# Side-chain replacements in a minibinder against a clostridial KOW domain protein

A loop histidine, set among lysines and an arginine, was the most distinctive residue of this site on the target, a KOW domain-containing protein from Clostridia. A helical minibinder of 91 residues was modelled against it. All structures and binding effects described here were computed, and experiments would be needed to confirm them.

Target sequence: MVEFKEAGLVKSLAGHDKNELYIIISVQGEYVYLSDGRKHPLSKQKRKNRKHLQLIHEHDETLRKKLTEGAAVRDEEIAGFIRSRRQ

Starting binder: QNIEDEIENAAEDALADIDMAAMLQAVAEGGGEELAEAIIAQYEQMYEEQEEPEGESEEARFRRRTRRQIRYMLRSYRRELREARRARRAQ

In silico complex, binder last:
């Protein structure tokens, strides 16, 4: 069972950012807060409705643990993960 | 937050009732494409027939950009539905 939760990899389904990849930083009801470690660093997260995202069944276990436990995460870690998944 | 983020948030809120992920899944499974396309077309018509807000106030400019963002998102959604239907039929 795949859920929208921290460290999940998602892709935008439409809009000016269609096909852009993000990591879920936090979930607030229908909305998720996202970062790509570049245009939307942790200090400038993007908000999107989960209904407008495609959940990709990949995550970094270290990132998920850090995010769920509140440990520090760097923008470089997020950007690095996304870059490794773009091929 | 800058104005671009506010515009994007407003557009996301305006289209919050469109469950695009569910629509794409239904189309991939062979159902619901007519309903999904009708829903998108209804939203597209609503925003296409709406007069563009006039004026040079900050509020008017914000509403104009938000409307344009909404229309862009709707066109992108329609394209995704068409692509999903084509992919299913190719199977």
């Amino acid at each position: 069972m795949v859920e929208f939760k921290e460290a999940g990899l998602v892709k935008s389904l439409a809009g000016h950012d269609k096909n852009e990849l993000y990591i879920i930083i936090s979930v607030q009801g229908e909305y998720v807060y996202l970062s790509d470690g570049r245009k939307h660093p942790l200090s400038k997260q993007k908000r999107k409705n989960r209904k407008h995202l495609q959940l990709i069944h990949e995550h970094d276990e270290t990132l998920r643990k850090k995010l769920t436990e509140g440990a520090a995460v760097r923008d470089e870690e997020i950007a690095g993960f996304i870059r490794s998944r773009r091929q | 937050q800058n104005i671009e983020d506010e515009i994007e948030n407003a557009a996301e809120d305006a289209l919050a009732d469109i469950d695009m992920a569910a629509m794409l899944q239904a189309v991939a499974e062979g159902g619901g494409e007519e309903l999904a396309e009708a829903i998108i077309a209804q939203y597209e018509q609503m925003y296409e027939e709406q007069e563009e807000p006039e004026g040079e106030s900050e509020e008017a400019r914000f509403r104009r950009r938000t409307r344009r963002q909404i229309r862009y998102m709707l066109r992108s959604y329609r394209r995704e539905l068409r692509e999903a239907r084509r992919a299913r039929r190719a199977q």

In the starting model, binder helix 1 faced that histidine, H52, and the target's basic strand residues K46, R47 and K48. The following loop and the start of helix 2 ran past target K51 and L13, while helix 4 lay along the target loop from A14 to K18. Each variant was made from the template, meaning the best design so far, and compared with it.

## Variant 1: E8I

Binder E8, in helix 1, formed a salt bridge with target K46 and both packed against and hydrogen-bonded to target H16. Replacing it with isoleucine decreased predicted affinity sharply. No reliable pose emerged, but a hydrocarbon side chain could have supplied neither polar interaction.

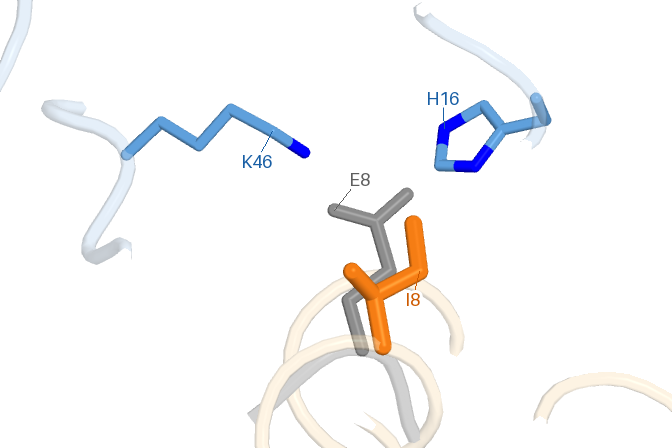
E8I laid onto the template's pose, with the old side chain gray, the new one orange and target H16 and K46 blue. Dashes in these pictures mark polar contacts in a single prediction; the text follows the consensus of the predictions, so the two can differ.

## Variant 2: I18Y

Tyrosine replaced binder I18, a loop residue whose backbone hydrogen-bonded to target H52. A large decrease in predicted affinity followed, and the binder's placement became uncertain. A backbone contact does not explain this, though the bulky ring may have distorted the loop.

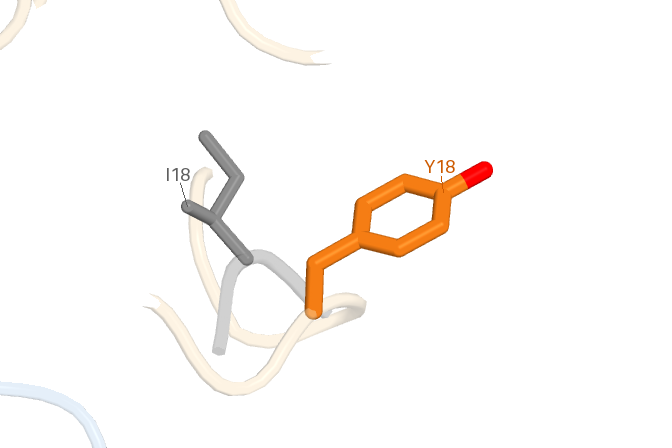
Close-up of I18Y, with no target residue near enough to be drawn.

## Variant 3: A16G

In the same binder loop, A16 hydrogen-bonded through its backbone to target K51. With glycine there, predicted affinity decreased, and the complex was not modelled with confidence. Glycine can make the same bond, so its added flexibility was a plausible cause.

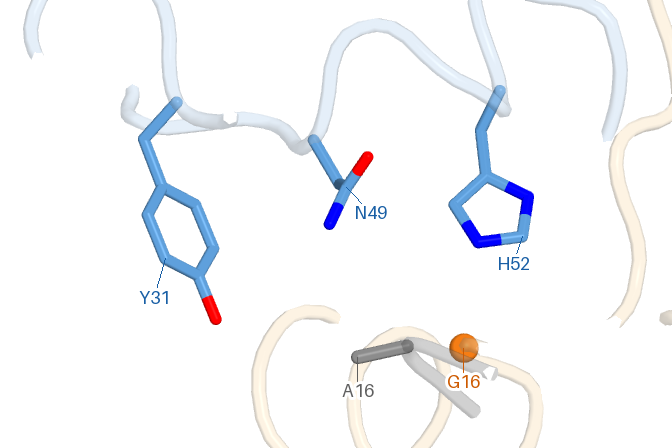
A16G beside target Y31, N49 and H52.

## Variant 4: E8K and E12S

Binder E8, the partner of target H16 and K46, became lysine, and E12 became serine. From helix 1, E12 had packed against target K48 and H52, formed a salt bridge with K48, and hydrogen-bonded to H52 and the N49 backbone.

Predicted affinity decreased steeply, leaving no dependable pose. Removing both acids and adding a positive charge probably suited this basic surface poorly, although the pair could not show each replacement's share.

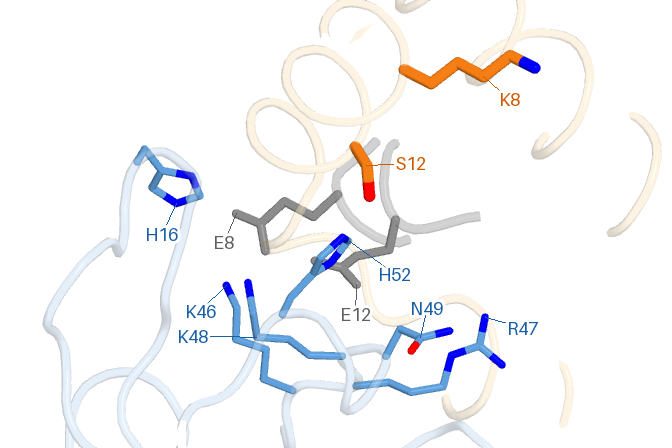
E8K and E12S with target H16, K46, R47, K48, N49 and H52.

## Variant 5: E12S

This time serine alone replaced binder E12, the contact for target K48, N49 and H52. Again predicted affinity decreased greatly, with no trustworthy pose. Serine can hydrogen-bond, but it presumably lacked the charge or reach needed here.

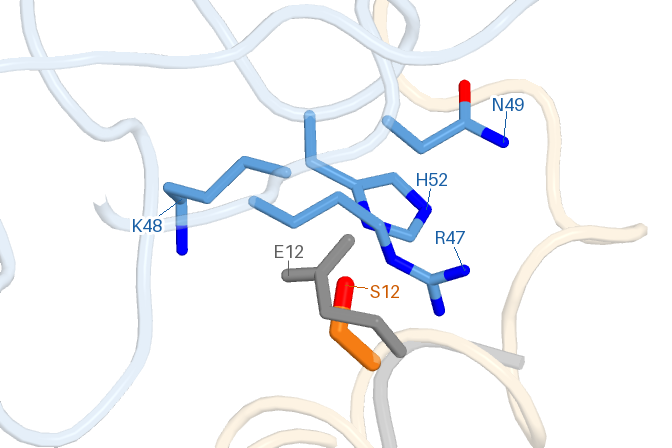
E12S laid onto the template's pose, near target R47, K48, N49 and H52.

## Variant 6: D13Q

Binder D13, in helix 1, hydrogen-bonded to target Y31 and formed a salt bridge with target R47. Glutamine in its place brought a large decrease in predicted affinity. Its contacts could not be established, but a longer, neutral amide would likely pair less well with arginine.

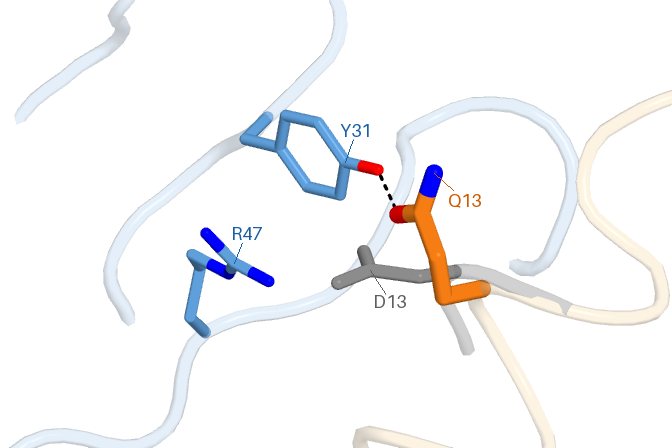
D13Q with target Y31 and R47.

## Variant 7: E12Y and D17T

Tyrosine took the place of binder E12 against target K48, N49 and H52, while threonine replaced binder D17, a loop residue that only grazed target K51. Predicted affinity decreased severely, and the pose was unresolved. Losing the E12 carboxylate may have been enough, but D17T was not tested alone.

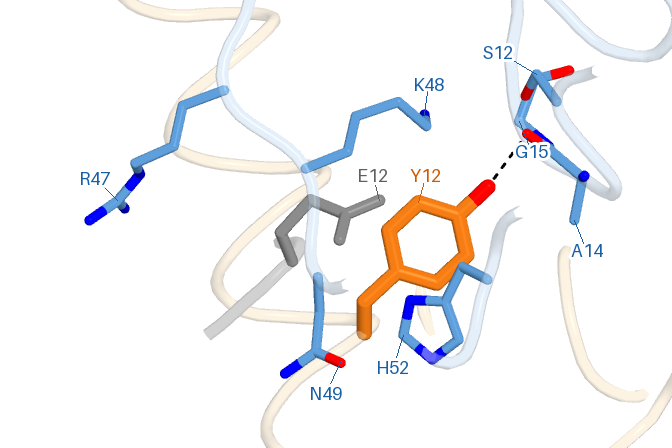
E12Y among target residues including K48, N49 and H52.

## Variant 8: D19Y

Binder D19, in the loop before helix 2, rested against target K51. When it became tyrosine, predicted affinity decreased. No convincing pose was found, so the idea that this lysine preferred a small acidic neighbour remained an inference.

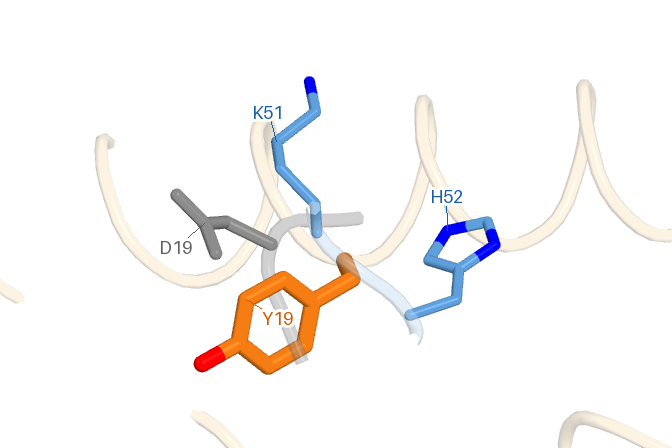
D19Y laid onto the template's pose, beside target K51 and H52.

## Variant 9: E12Q and D17L

Glutamine replaced binder E12, which engaged target K48, N49 and H52, and leucine replaced binder D17 at the fringe of target K51. The pair decreased predicted affinity sharply and gave no settled pose. Each removed a negative charge near a lysine, so either could have contributed.

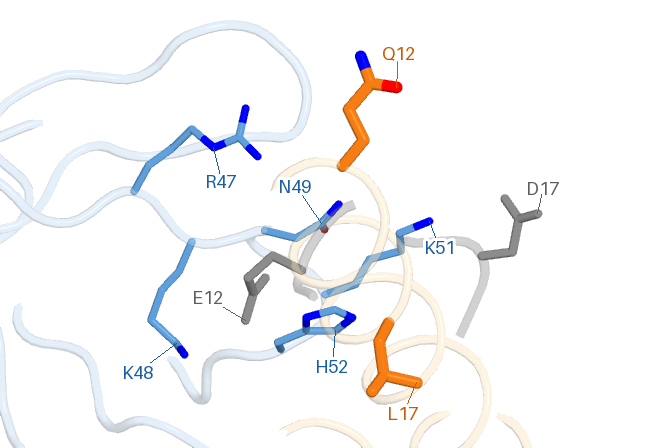
E12Q and D17L laid onto the template's pose, with target R47, K48, N49, K51 and H52.

## Variant 10: D13I and R79Y

Binder D13, the partner of target Y31 and R47, became isoleucine. In helix 4, tyrosine replaced binder R79, which sat near the like charge of target K18. Predicted affinity decreased greatly, and the binder could not be placed reliably. Any relief of repulsion was probably outweighed by losing the aspartate, though the effects were not separated.

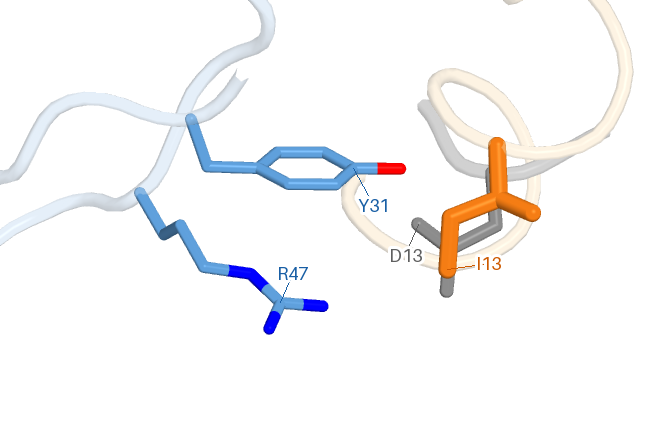
D13I next to target Y31 and R47.

## Variant 11: E12Q

On its own, E12Q put an amide of similar size where the binder's acid had met target K48, N49 and H52. The decrease in predicted affinity was large, with no clear pose. Because glutamine keeps glutamate's length and can still hydrogen-bond, this pointed to charge as the missing property.

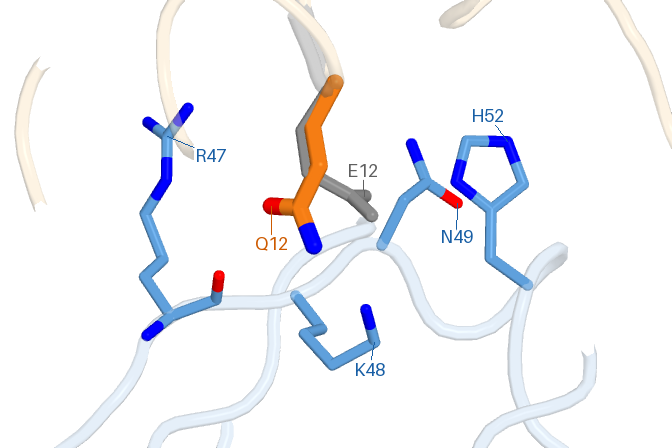
E12Q laid onto the template's pose, facing target R47, K48, N49 and H52.

## Variant 12: E12N

Asparagine offered target K48, N49 and H52 a shorter polar group than binder E12 had. Predicted affinity decreased steeply here too, and the new contacts were uncertain. A neutral amide apparently could not stand in for the acid at either length.

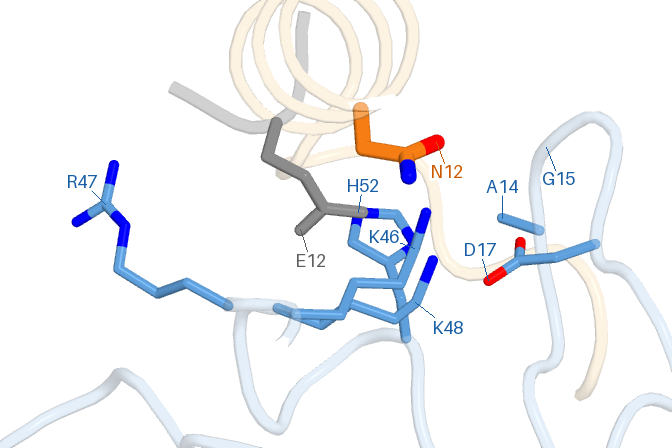
E12N surrounded by target residues including R47, K48 and H52.

## Variant 13: E12F

Binder E12, whose contacts included packing against target K48 and H52, was replaced with phenylalanine. This decreased predicted affinity greatly and yielded no credible pose. Whatever packing the ring offered, it seemingly could not repay the lost charge and hydrogen bonds.

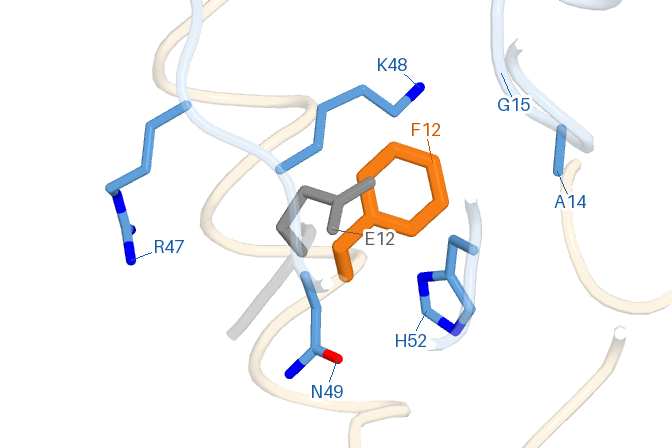
E12F with target A14, G15, R47, K48, N49 and H52.

## Variant 14: E12D

Aspartate shortened binder E12 by one carbon, keeping the acid that had met target K48, N49 and H52. Predicted affinity increased, and this variant became the template.

D12 kept the hydrogen bonds to target H52 and the N49 backbone, and packed against K48 and N49. The K48 salt bridge was no longer seen, and binder E8 lost its contacts with target H16. That particular bridge thus appeared dispensable. More likely, the position needed a charged hydrogen-bond acceptor in these basic surroundings, and the shorter acid supplied one with less flexibility to lose on binding.

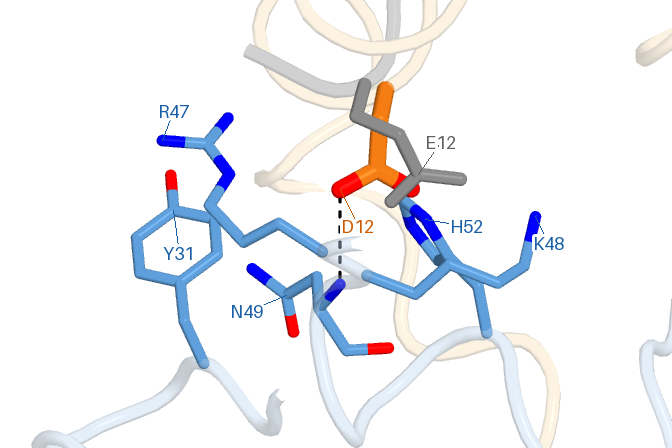
E12D with target Y31, R47, K48, N49 and H52.

## Variant 15: M20F

At the start of helix 2, binder M20 leaned on target L13 and shared a backbone-to-backbone hydrogen bond with target K51. Phenylalanine increased predicted affinity and joined E12D in the template.

F20 preserved both interactions. Elsewhere, binder Q69 lost its hydrogen bond to target H16, and binder Y77 no longer packed against target L13 or H52. The contacts alone did not explain the gain, but a rigid ring may have covered the leucine better than flexible methionine.

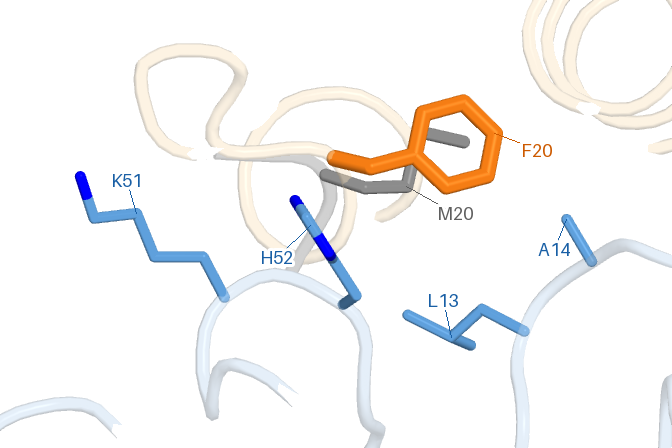
M20F near target L13, A14, K51 and H52.

## Variant 16: D13L and Y72T

Leucine replaced binder D13, opposite target Y31 and R47. Threonine replaced binder Y72 in helix 4, which lay against target G15 and H16 and hydrogen-bonded to the H16 backbone. Together they caused a large decrease in predicted affinity, without a reliable pose. Separate patches had probably been weakened at once, so neither replacement could take sole blame.

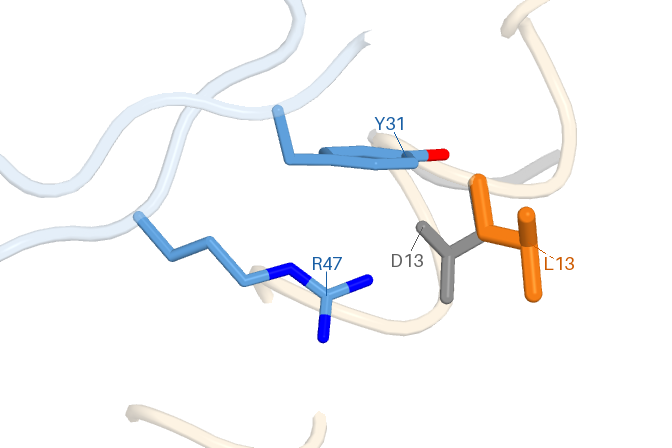
D13L alongside target Y31 and R47.

## Variant 17: N2D and A28E

Binder N2, near the chain's start, only brushed target K44, and binder A28 in helix 2 had no lasting target contact. With aspartate and glutamate in their respective places, predicted affinity increased, and both were carried forward.

Neither new residue touched the target consistently, so direct contacts offered no explanation. Longer-range attraction to the basic site was one possibility, but the gain could not be assigned to either replacement.

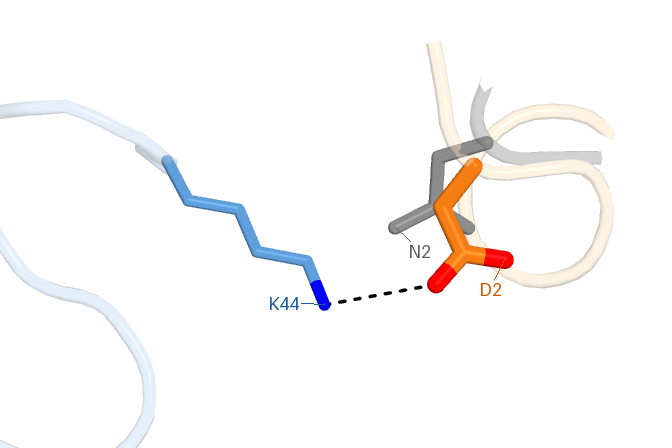
N2D and target K44.

## Variant 18: L24V

Valine replaced binder L24 in helix 2, which by now made only glancing contact with target L13. Predicted affinity decreased, so the template kept leucine.

V24 just reached target Q54. In helix 4, binder Y72 lost its bond to the target H16 backbone, and binder M73 lost its packing against target A14 and G15. The shorter, branched side chain may have altered how the helices sat together.

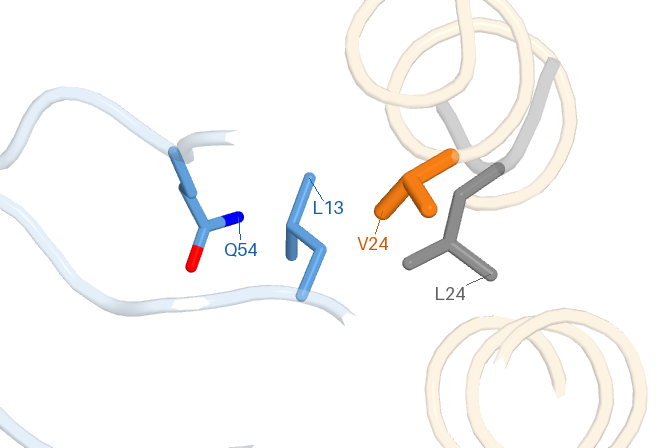
L24V with target L13 and Q54.

## Variant 19: F20L and A21G

Binder F20, which covered target L13, became leucine, and its neighbour A21 became glycine. Both had hydrogen-bonded through their backbones to the backbone of target K51. Predicted affinity was essentially unchanged, and the template was retained.

The backbone bonds persisted, and L20 still packed against target L13. Binder L24 gained packing there too, and binder Y77 gained a hydrogen bond to target H52. These adjustments may have offset the smaller side chains.

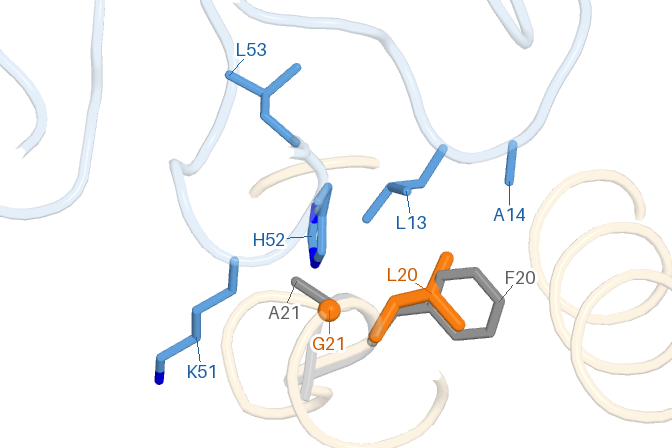
F20L and A21G with target L13, A14, K51, H52 and L53.

## The design with N2D, E12D, M20F and A28E

Variant 17 was the best overall, with a confidently modelled interface and a large increase in predicted affinity over the start.

Final binder: QDIEDEIENAADDALADIDFAAMLQAVEEGGGEELAEAIIAQYEQMYEEQEEPEGESEEARFRRRTRRQIRYMLRSYRRELREARRARRAQ

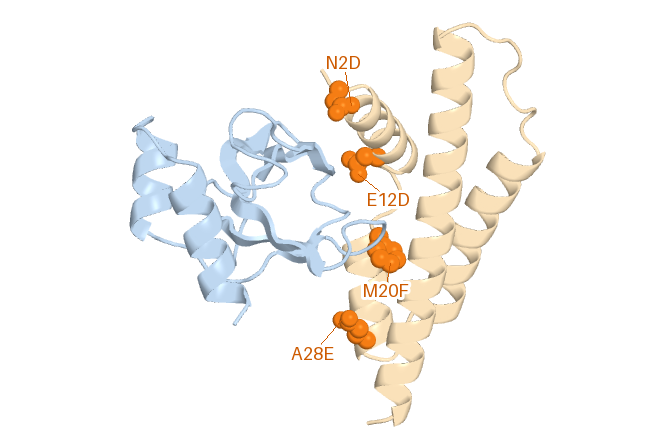
The whole final complex, with the target pale blue, the binder pale orange and side chains that differ from the start as orange spheres.

## What the predictions favored

Above all, the predictions favored acids on binder helix 1: glutamate at position 8 for target K46, aspartate at 12 for target N49 and H52, and aspartate at 13 for target Y31 and R47. Extra acids at binder positions 2 and 28 helped as a pair.

Against target L13, binder position 20 suited a hydrophobic side chain, with phenylalanine ahead of methionine and leucine comparable when accompanied by A21G. Binder Y72, M73, S76 and Y77 lined the target loop from A14 to H16, and binder E80 and E83 paired with target K18, although none of these was varied alone.

The replacements to avoid were those that removed the charge at binder positions 8, 12 or 13, even with a similar amide. The predictions also disfavored valine at 24 and, in the binder loop passing target K51 and H52, glycine at 16 or tyrosine at 18 or 19.